# A helical minibinder against D-ribose pyranase

A tyrosine stands out from a β-strand of the target, D-ribose pyranase from Lachnospiraceae, in a site that also takes in neighboring helices and loops. The structures and binding changes described here all came from calculation, and none was measured.

Target sequence: MLKNSILNSQLLEILCRLGHTQTLCICDAGLPIPPGNKVIDLAFLPGYPDIYSIIRGVLSCTPVEKAYCAQESQSSNSAFMSFVHRELTCEVIMISHDTLKEMSRSCIAYVRTGECTPYANIIFQAATSF

Starting binder sequence: VARAEIDRVERQAKAVLQKAMRLRMRGMSERERRELLRELKAALRNLERTYGRMDGSNPEEDKIVFEFYMRVARKNIARLEA

The 82-residue binder initially met the target mostly through helix 3, with Lys14 on helix 1 adding a salt bridge to target Glu102. Each variant was built on, and compared with, the best design so far. Substitutions always refer to the binder.

## Phe68→Ile + Lys75→Tyr

This variant was predicted to bind far more weakly than the starting design. On helix 3, Phe68 had rested against target Thr23, Tyr68 and Met103, while Lys75 had paired with target Glu65 and hydrogen-bonded to Thr128 and the Ala126 backbone. A ring and a charge were removed together, and no reliable binding arrangement emerged.

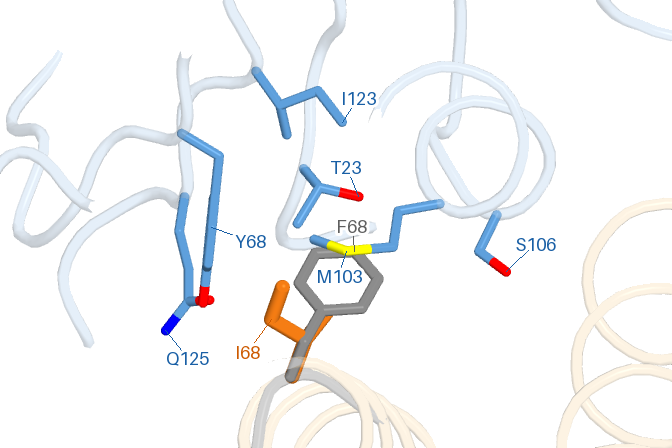
Phe68→Ile overlaid on the earlier pose near target Thr23, Tyr68 and Met103, with the old side chain gray, the new one orange and target residues blue. In every panel, a dashed line is a polar contact in that particular model; only those that persist from model to model count as bonds in the text.

## Phe68→Leu

Computed binding fell sharply, and the binder could not be placed with confidence. Leucine is hydrophobic too, but it is smaller and lacks a flat face. The patch around target Tyr68 and Met103 therefore seemed to need the size or shape of the ring.

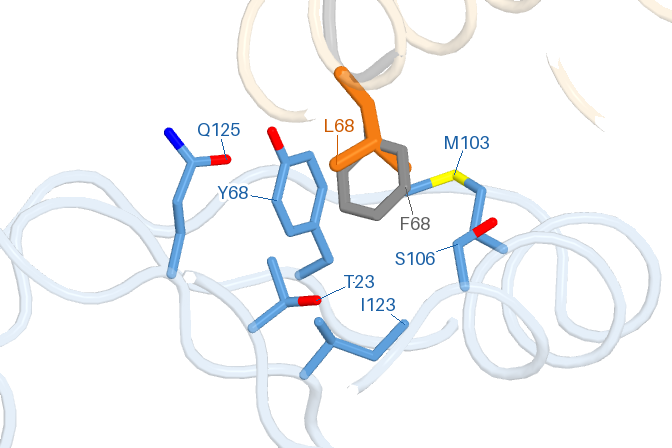
Phe68→Leu superimposed on the earlier pose, beside target Thr23, Tyr68 and Met103.

## Ile64→Gln + Phe68→His + Tyr69→Phe + Lys75→Arg

The calculation strongly disfavored this combination and gave no dependable pose. Ile64, also on helix 3, had lain against target Ile93 and Ile95, and Tyr69 had only grazed the target helix bearing Glu102. Polar groups at 64 and 68 probably suited their greasy surroundings poorly, though neither was isolated here.

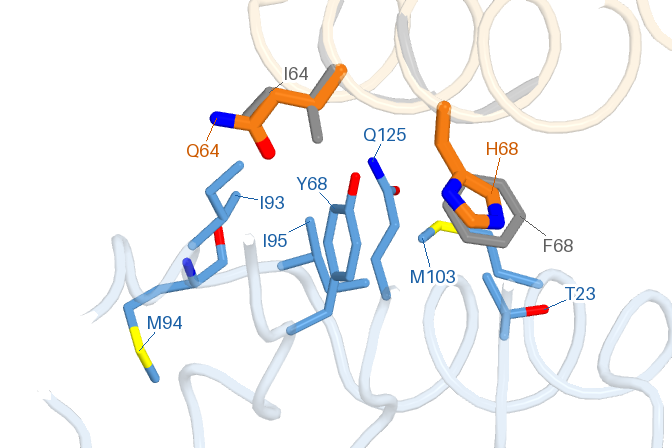
Phe68→His and Ile64→Gln overlaid on the earlier pose, with target Tyr68, Ile93, Ile95 and Met103.

## Glu61→Pro + Tyr69→Phe

A much weaker binder was expected, with its position left uncertain. Glu61 on helix 3 had hydrogen-bonded to target Ser96 and Thr99, including the Ser96 backbone. Proline cannot reproduce those bonds and may disturb the helix, although the loss of the Tyr69 hydroxyl could also have contributed.

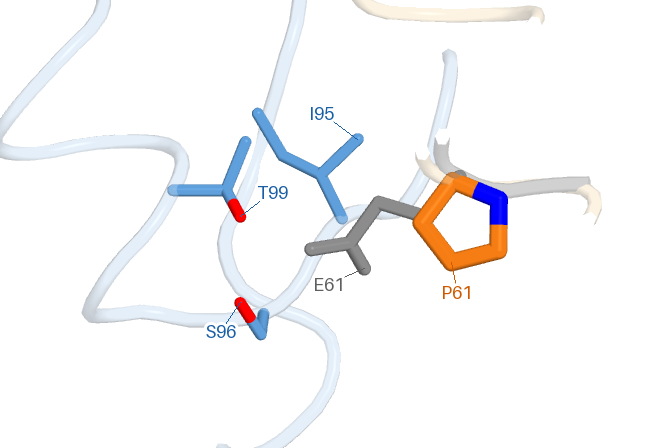
Glu61→Pro shown on the earlier pose next to target Ile95, Ser96 and Thr99.

## Ile64→Glu

This single substitution was expected to reduce affinity greatly. No convincing complex was obtained. Burying a carboxylate against target Ile93 and Ile95 would strip it of water without offering a compensating charge, which plausibly explained the result.

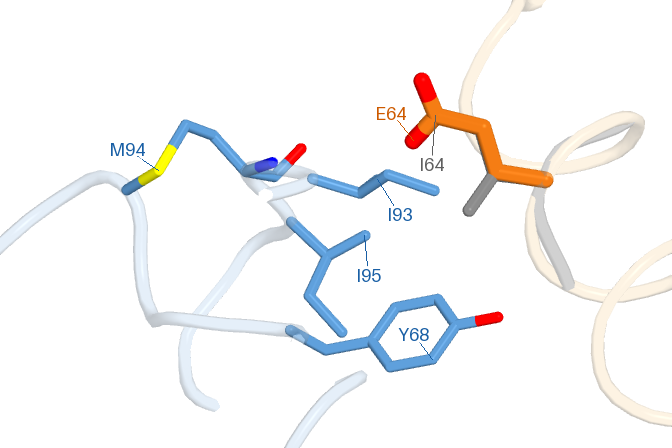
Ile64→Glu superimposed on the earlier pose near target Ile93 and Ile95.

## Asn46→Asp + Thr50→Val + Glu61→Asp + Lys75→Glu

Computed binding went down steeply, leaving no trustworthy pose. Positions 46 and 50 on helix 2 had made no lasting contact with the target. Asp61 may have been too short to reach target Ser96 and Thr99, and Glu75 may have repelled target Glu65.

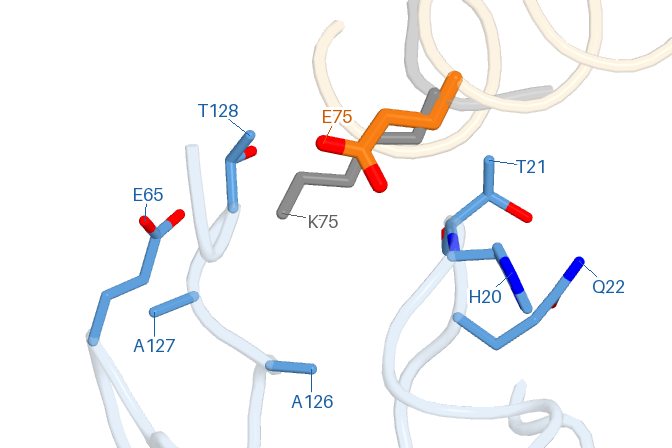
Lys75→Glu with target Glu65, Ala126 and Thr128.

## Met21→Ile

The variant was predicted to bind more tightly and became the best design so far. On helix 1, Met21 had merely brushed target Asn37, Arg105 and Cys107. Ile21 settled against target Ser106, and binder Met25 gained contact with target Lys38. A compact, less flexible side chain may have seated this helix more snugly.

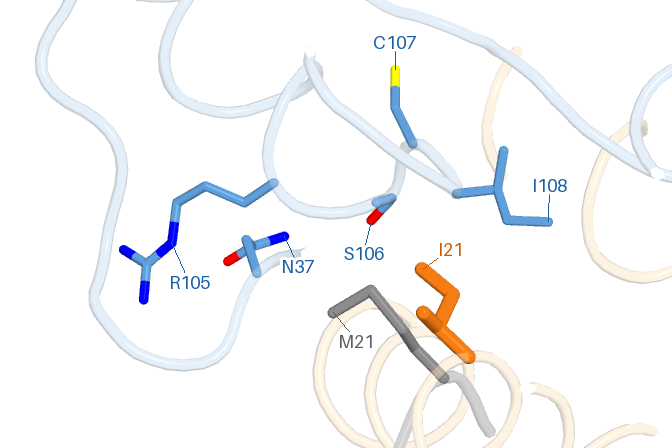
Met21→Ile near target Arg105, Ser106, Cys107 and Ile108.

## Val65→Ile + Phe68→Leu

This pair was heavily disfavored by the calculation, and its placement was unresolved. Val65 on helix 3 had only skimmed target Thr99 and Met103. Enlarging it evidently did not make up for Leu68, which had already been costly alone.

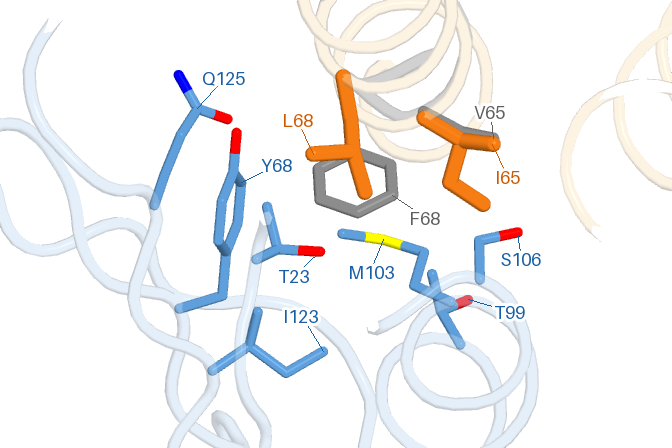
Phe68→Leu and Val65→Ile overlaid on the earlier pose, with target Tyr68, Thr99 and Met103.

## Val72→Leu + Lys75→Gly

A far stronger binder was expected, and both substitutions were carried forward. Val72 on helix 3 had just reached target Thr23, whereas Leu72 also lightly touched Thr21, Gln22, Ser106 and Gln125. Gly75 gave up the lysine's packing on target Thr21 and its salt bridge to Glu65. Binder Arg79 gained contact with target Gln22 and a hydrogen bond to the His20 backbone, while Met25 left target Lys38.

Removing a long side chain may have let the helix lie closer as leucine filled space nearby. Their shares could not be separated, but the Lys75 salt bridge was dispensable in this setting.

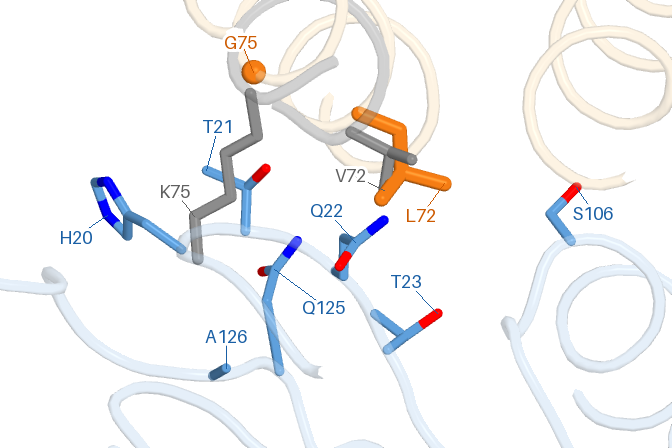
Lys75→Gly and Val72→Leu beside target Thr21, Gln22, Thr23 and Gln125.

## Gln18→Arg + Phe68→His + Tyr69→Phe + Gly75→Lys

Predicted binding was far weaker, and no pose was credible. The variant put a more polar ring at 68 and restored bulk at 75. It also placed a positive charge at 18, on helix 1 near target Arg105. Any of these could have hurt.

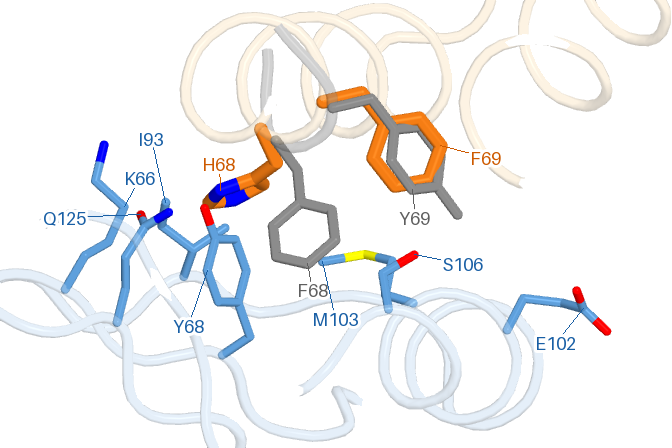
Phe68→His and Tyr69→Phe superimposed on the earlier pose near target Tyr68, Glu102 and Met103.

## Lys14→Tyr + Met25→Trp + Val65→Ile + Phe68→Val

These substitutions were expected to reduce affinity severely, and the complex was poorly defined. Tyr14 could not form the salt bridge to target Glu102, and Trp25 added bulk where methionine had met target Arg17 and Ile108. Given the result with leucine, the still smaller Val68 was a likely contributor.

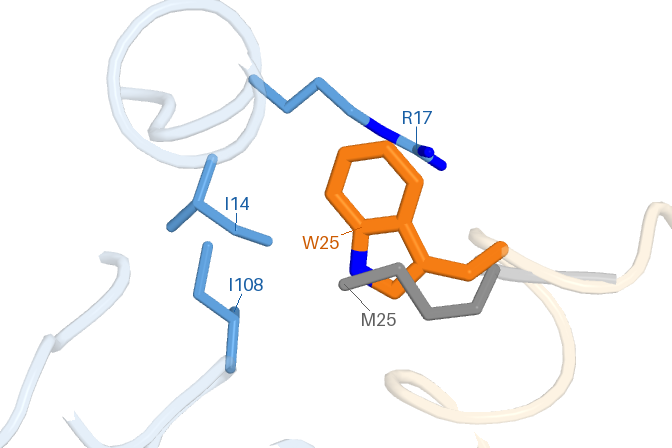
Met25→Trp shown on the earlier pose with target Arg17 and Ile108.

## Glu10→Arg

Computed binding was essentially unchanged, so the substitution was not kept. Glu10 on helix 1 had no steady partner. Arg10 formed a salt bridge with target Glu102, but Lys14 lost its own, so one ion pair apparently just replaced another. Other contacts were traded too: binder Tyr69 gained a hydrogen bond to Glu102, while Ile21 left target Ile108.

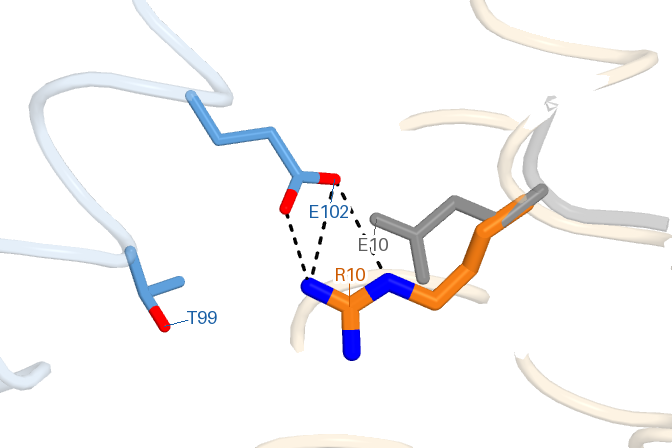
Glu10→Arg near target Thr99 and Glu102.

## Lys14→Leu + Met25→Glu + Ile64→Val + Arg71→Asp

The calculation favored this variant, which became the best design so far. Arg71 on helix 3 had paired with target Glu65 but sat close to the like-charged Lys66. Asp71 formed a salt bridge with Lys66 instead and kept a hydrogen bond to target Gln125. Leu14 exchanged the Glu102 salt bridge for packing against target Arg105 and Ser106.

Glu25 and Val64 touched the target more lightly than their predecessors, while binder Leu17, Glu61 and Leu72 gained packing on target Ser106, Ile95 and Thr23, respectively. Relieved repulsion and better helix 1 packing were both plausible causes, but no substitution was tested alone.

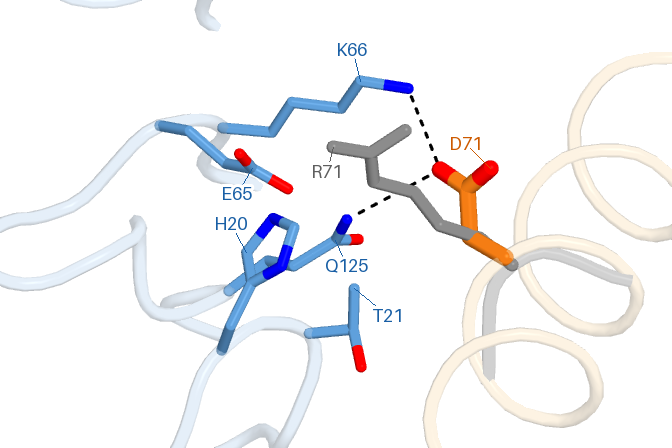
Arg71→Asp with target Glu65, Lys66 and Gln125.

## Arg79→Pro

Predicted affinity stayed about level, and Arg79 was retained. Proline, near the end of helix 3, lost the arginine's contacts with target His20 and Gln22. Binder Arg24 also lost its hydrogen bonds, and Ile21 its packing on target Ser106. The contacts did not explain why this cost so little.

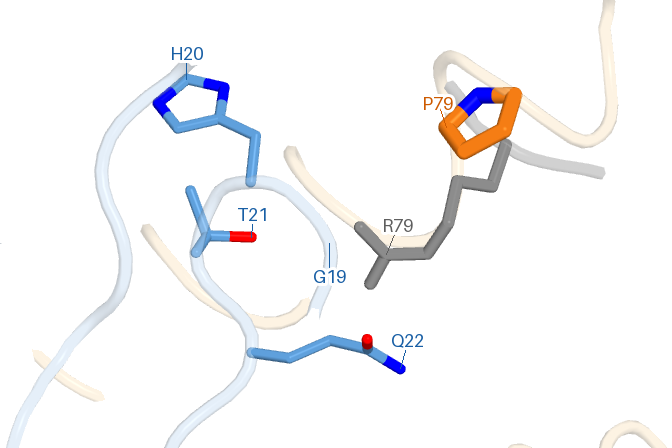
Arg79→Pro beside target His20 and Gln22.

## Leu14→Val + Phe68→Ile + Asp71→Glu + Leu72→Phe

This variant was predicted to bind much more weakly and had no well-defined pose. It shortened residue 14, lengthened the acid facing target Lys66 and enlarged the residue on target Thr23. Losing Phe68 again was a likely cause, and a ring at 72 did not compensate.

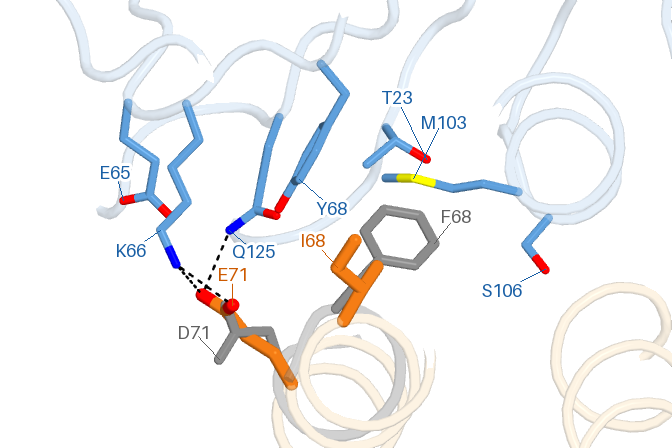
Phe68→Ile and Asp71→Glu near target Lys66, Tyr68, Met103 and Gln125.

## Leu17→Met + Glu61→Ile

Computed binding went down. Met17 on helix 1 touched target Ser106 as leucine had. Ile61 still lay against target Ile95 and Thr99 but could not hydrogen-bond to Ser96 or Thr99, suggesting that packing alone was insufficient there. Binder Phe68 and Leu72 also lost contact with target Thr23.

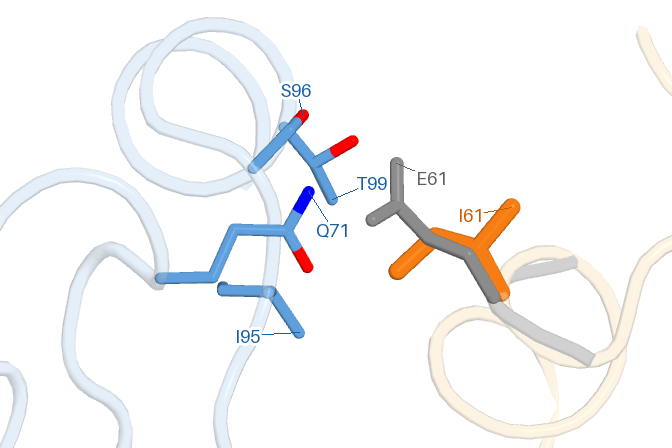
Glu61→Ile with target Ile95, Ser96 and Thr99.

## Tyr69→Arg + Asp71→Gln

The pair was expected to give a weaker binder. Where tyrosine had made only glancing contact, Arg69 hydrogen-bonded to target Ser106 and the backbone of Glu102 and Met103. Gln71 kept the bond to target Gln125 but lost the Lys66 salt bridge, and binder Leu72 left target Thr23. These losses may have outweighed the new hydrogen bonds.

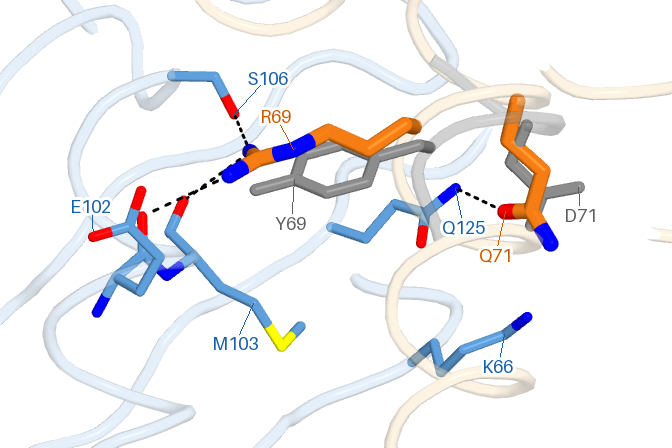
Asp71→Gln and Tyr69→Arg near target Lys66, Glu102, Met103, Ser106 and Gln125.

## Leu17→Ile

The calculation showed no real preference, and leucine stayed. Ile17 preserved the contact with target Ser106, although binder Ile21 lost its packing there and Leu72 its packing on target Thr23. Position 17 seemed tolerant of a change in branching.

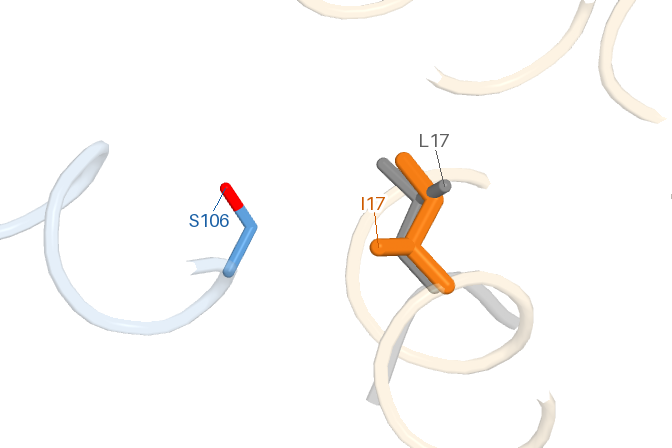
Leu17→Ile beside target Ser106.

## Leu17→Met

Predicted binding was about the same, and this substitution was also set aside. Met17 stayed on target Ser106, and the surrounding contacts shifted just as they had with Leu17→Met + Glu61→Ile. That pointed to Glu61→Ile, and probably its missing hydrogen bonds, as the source of that pair's decline.

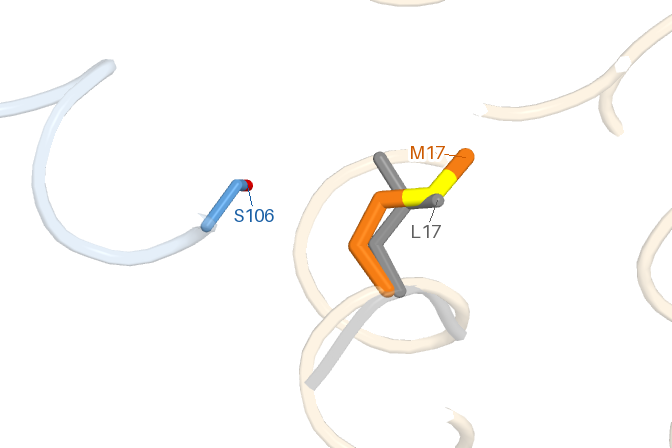
Leu17→Met beside target Ser106.

## The final design

The best design overall carried Lys14→Leu + Met21→Ile + Met25→Glu + Ile64→Val + Arg71→Asp + Val72→Leu + Lys75→Gly. It was predicted to bind far more tightly than the starting design, with a confidently modelled interface.

Final binder sequence: VARAEIDRVERQALAVLQKAIRLRERGMSERERRELLRELKAALRNLERTYGRMDGSNPEEDKVVFEFYMDLARGNIARLEA

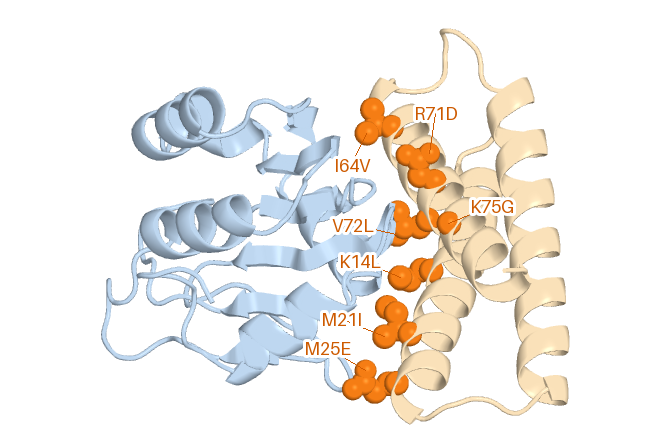
The whole final complex, with the target pale blue, the binder pale orange and side chains that differ from the start as orange spheres.

## What this target wants from a binder

On helix 3, the predictions favored phenylalanine at 68 against target Thr23, Tyr68 and Met103, and glutamate at 61 to hydrogen-bond with target Ser96 and Thr99. Position 64 suited isoleucine or valine beside target Ile93 and Ile95. Asp71, facing target Lys66 and Gln125, and the Leu72 and Gly75 pair were favored as parts of combined substitutions.

On helix 1, the predictions favored hydrophobic side chains around target Ser106, most clearly isoleucine at 21. Leucine served at 14, and leucine, isoleucine and methionine did about equally well at 17. A new salt bridge from position 10 and the contacts of Arg79 made little computed difference.

The predictions argued against a negative charge at 64, the loss of hydrogen bonding at 61 and the replacement of Phe68. Every variant that altered this phenylalanine was expected to bind far more weakly.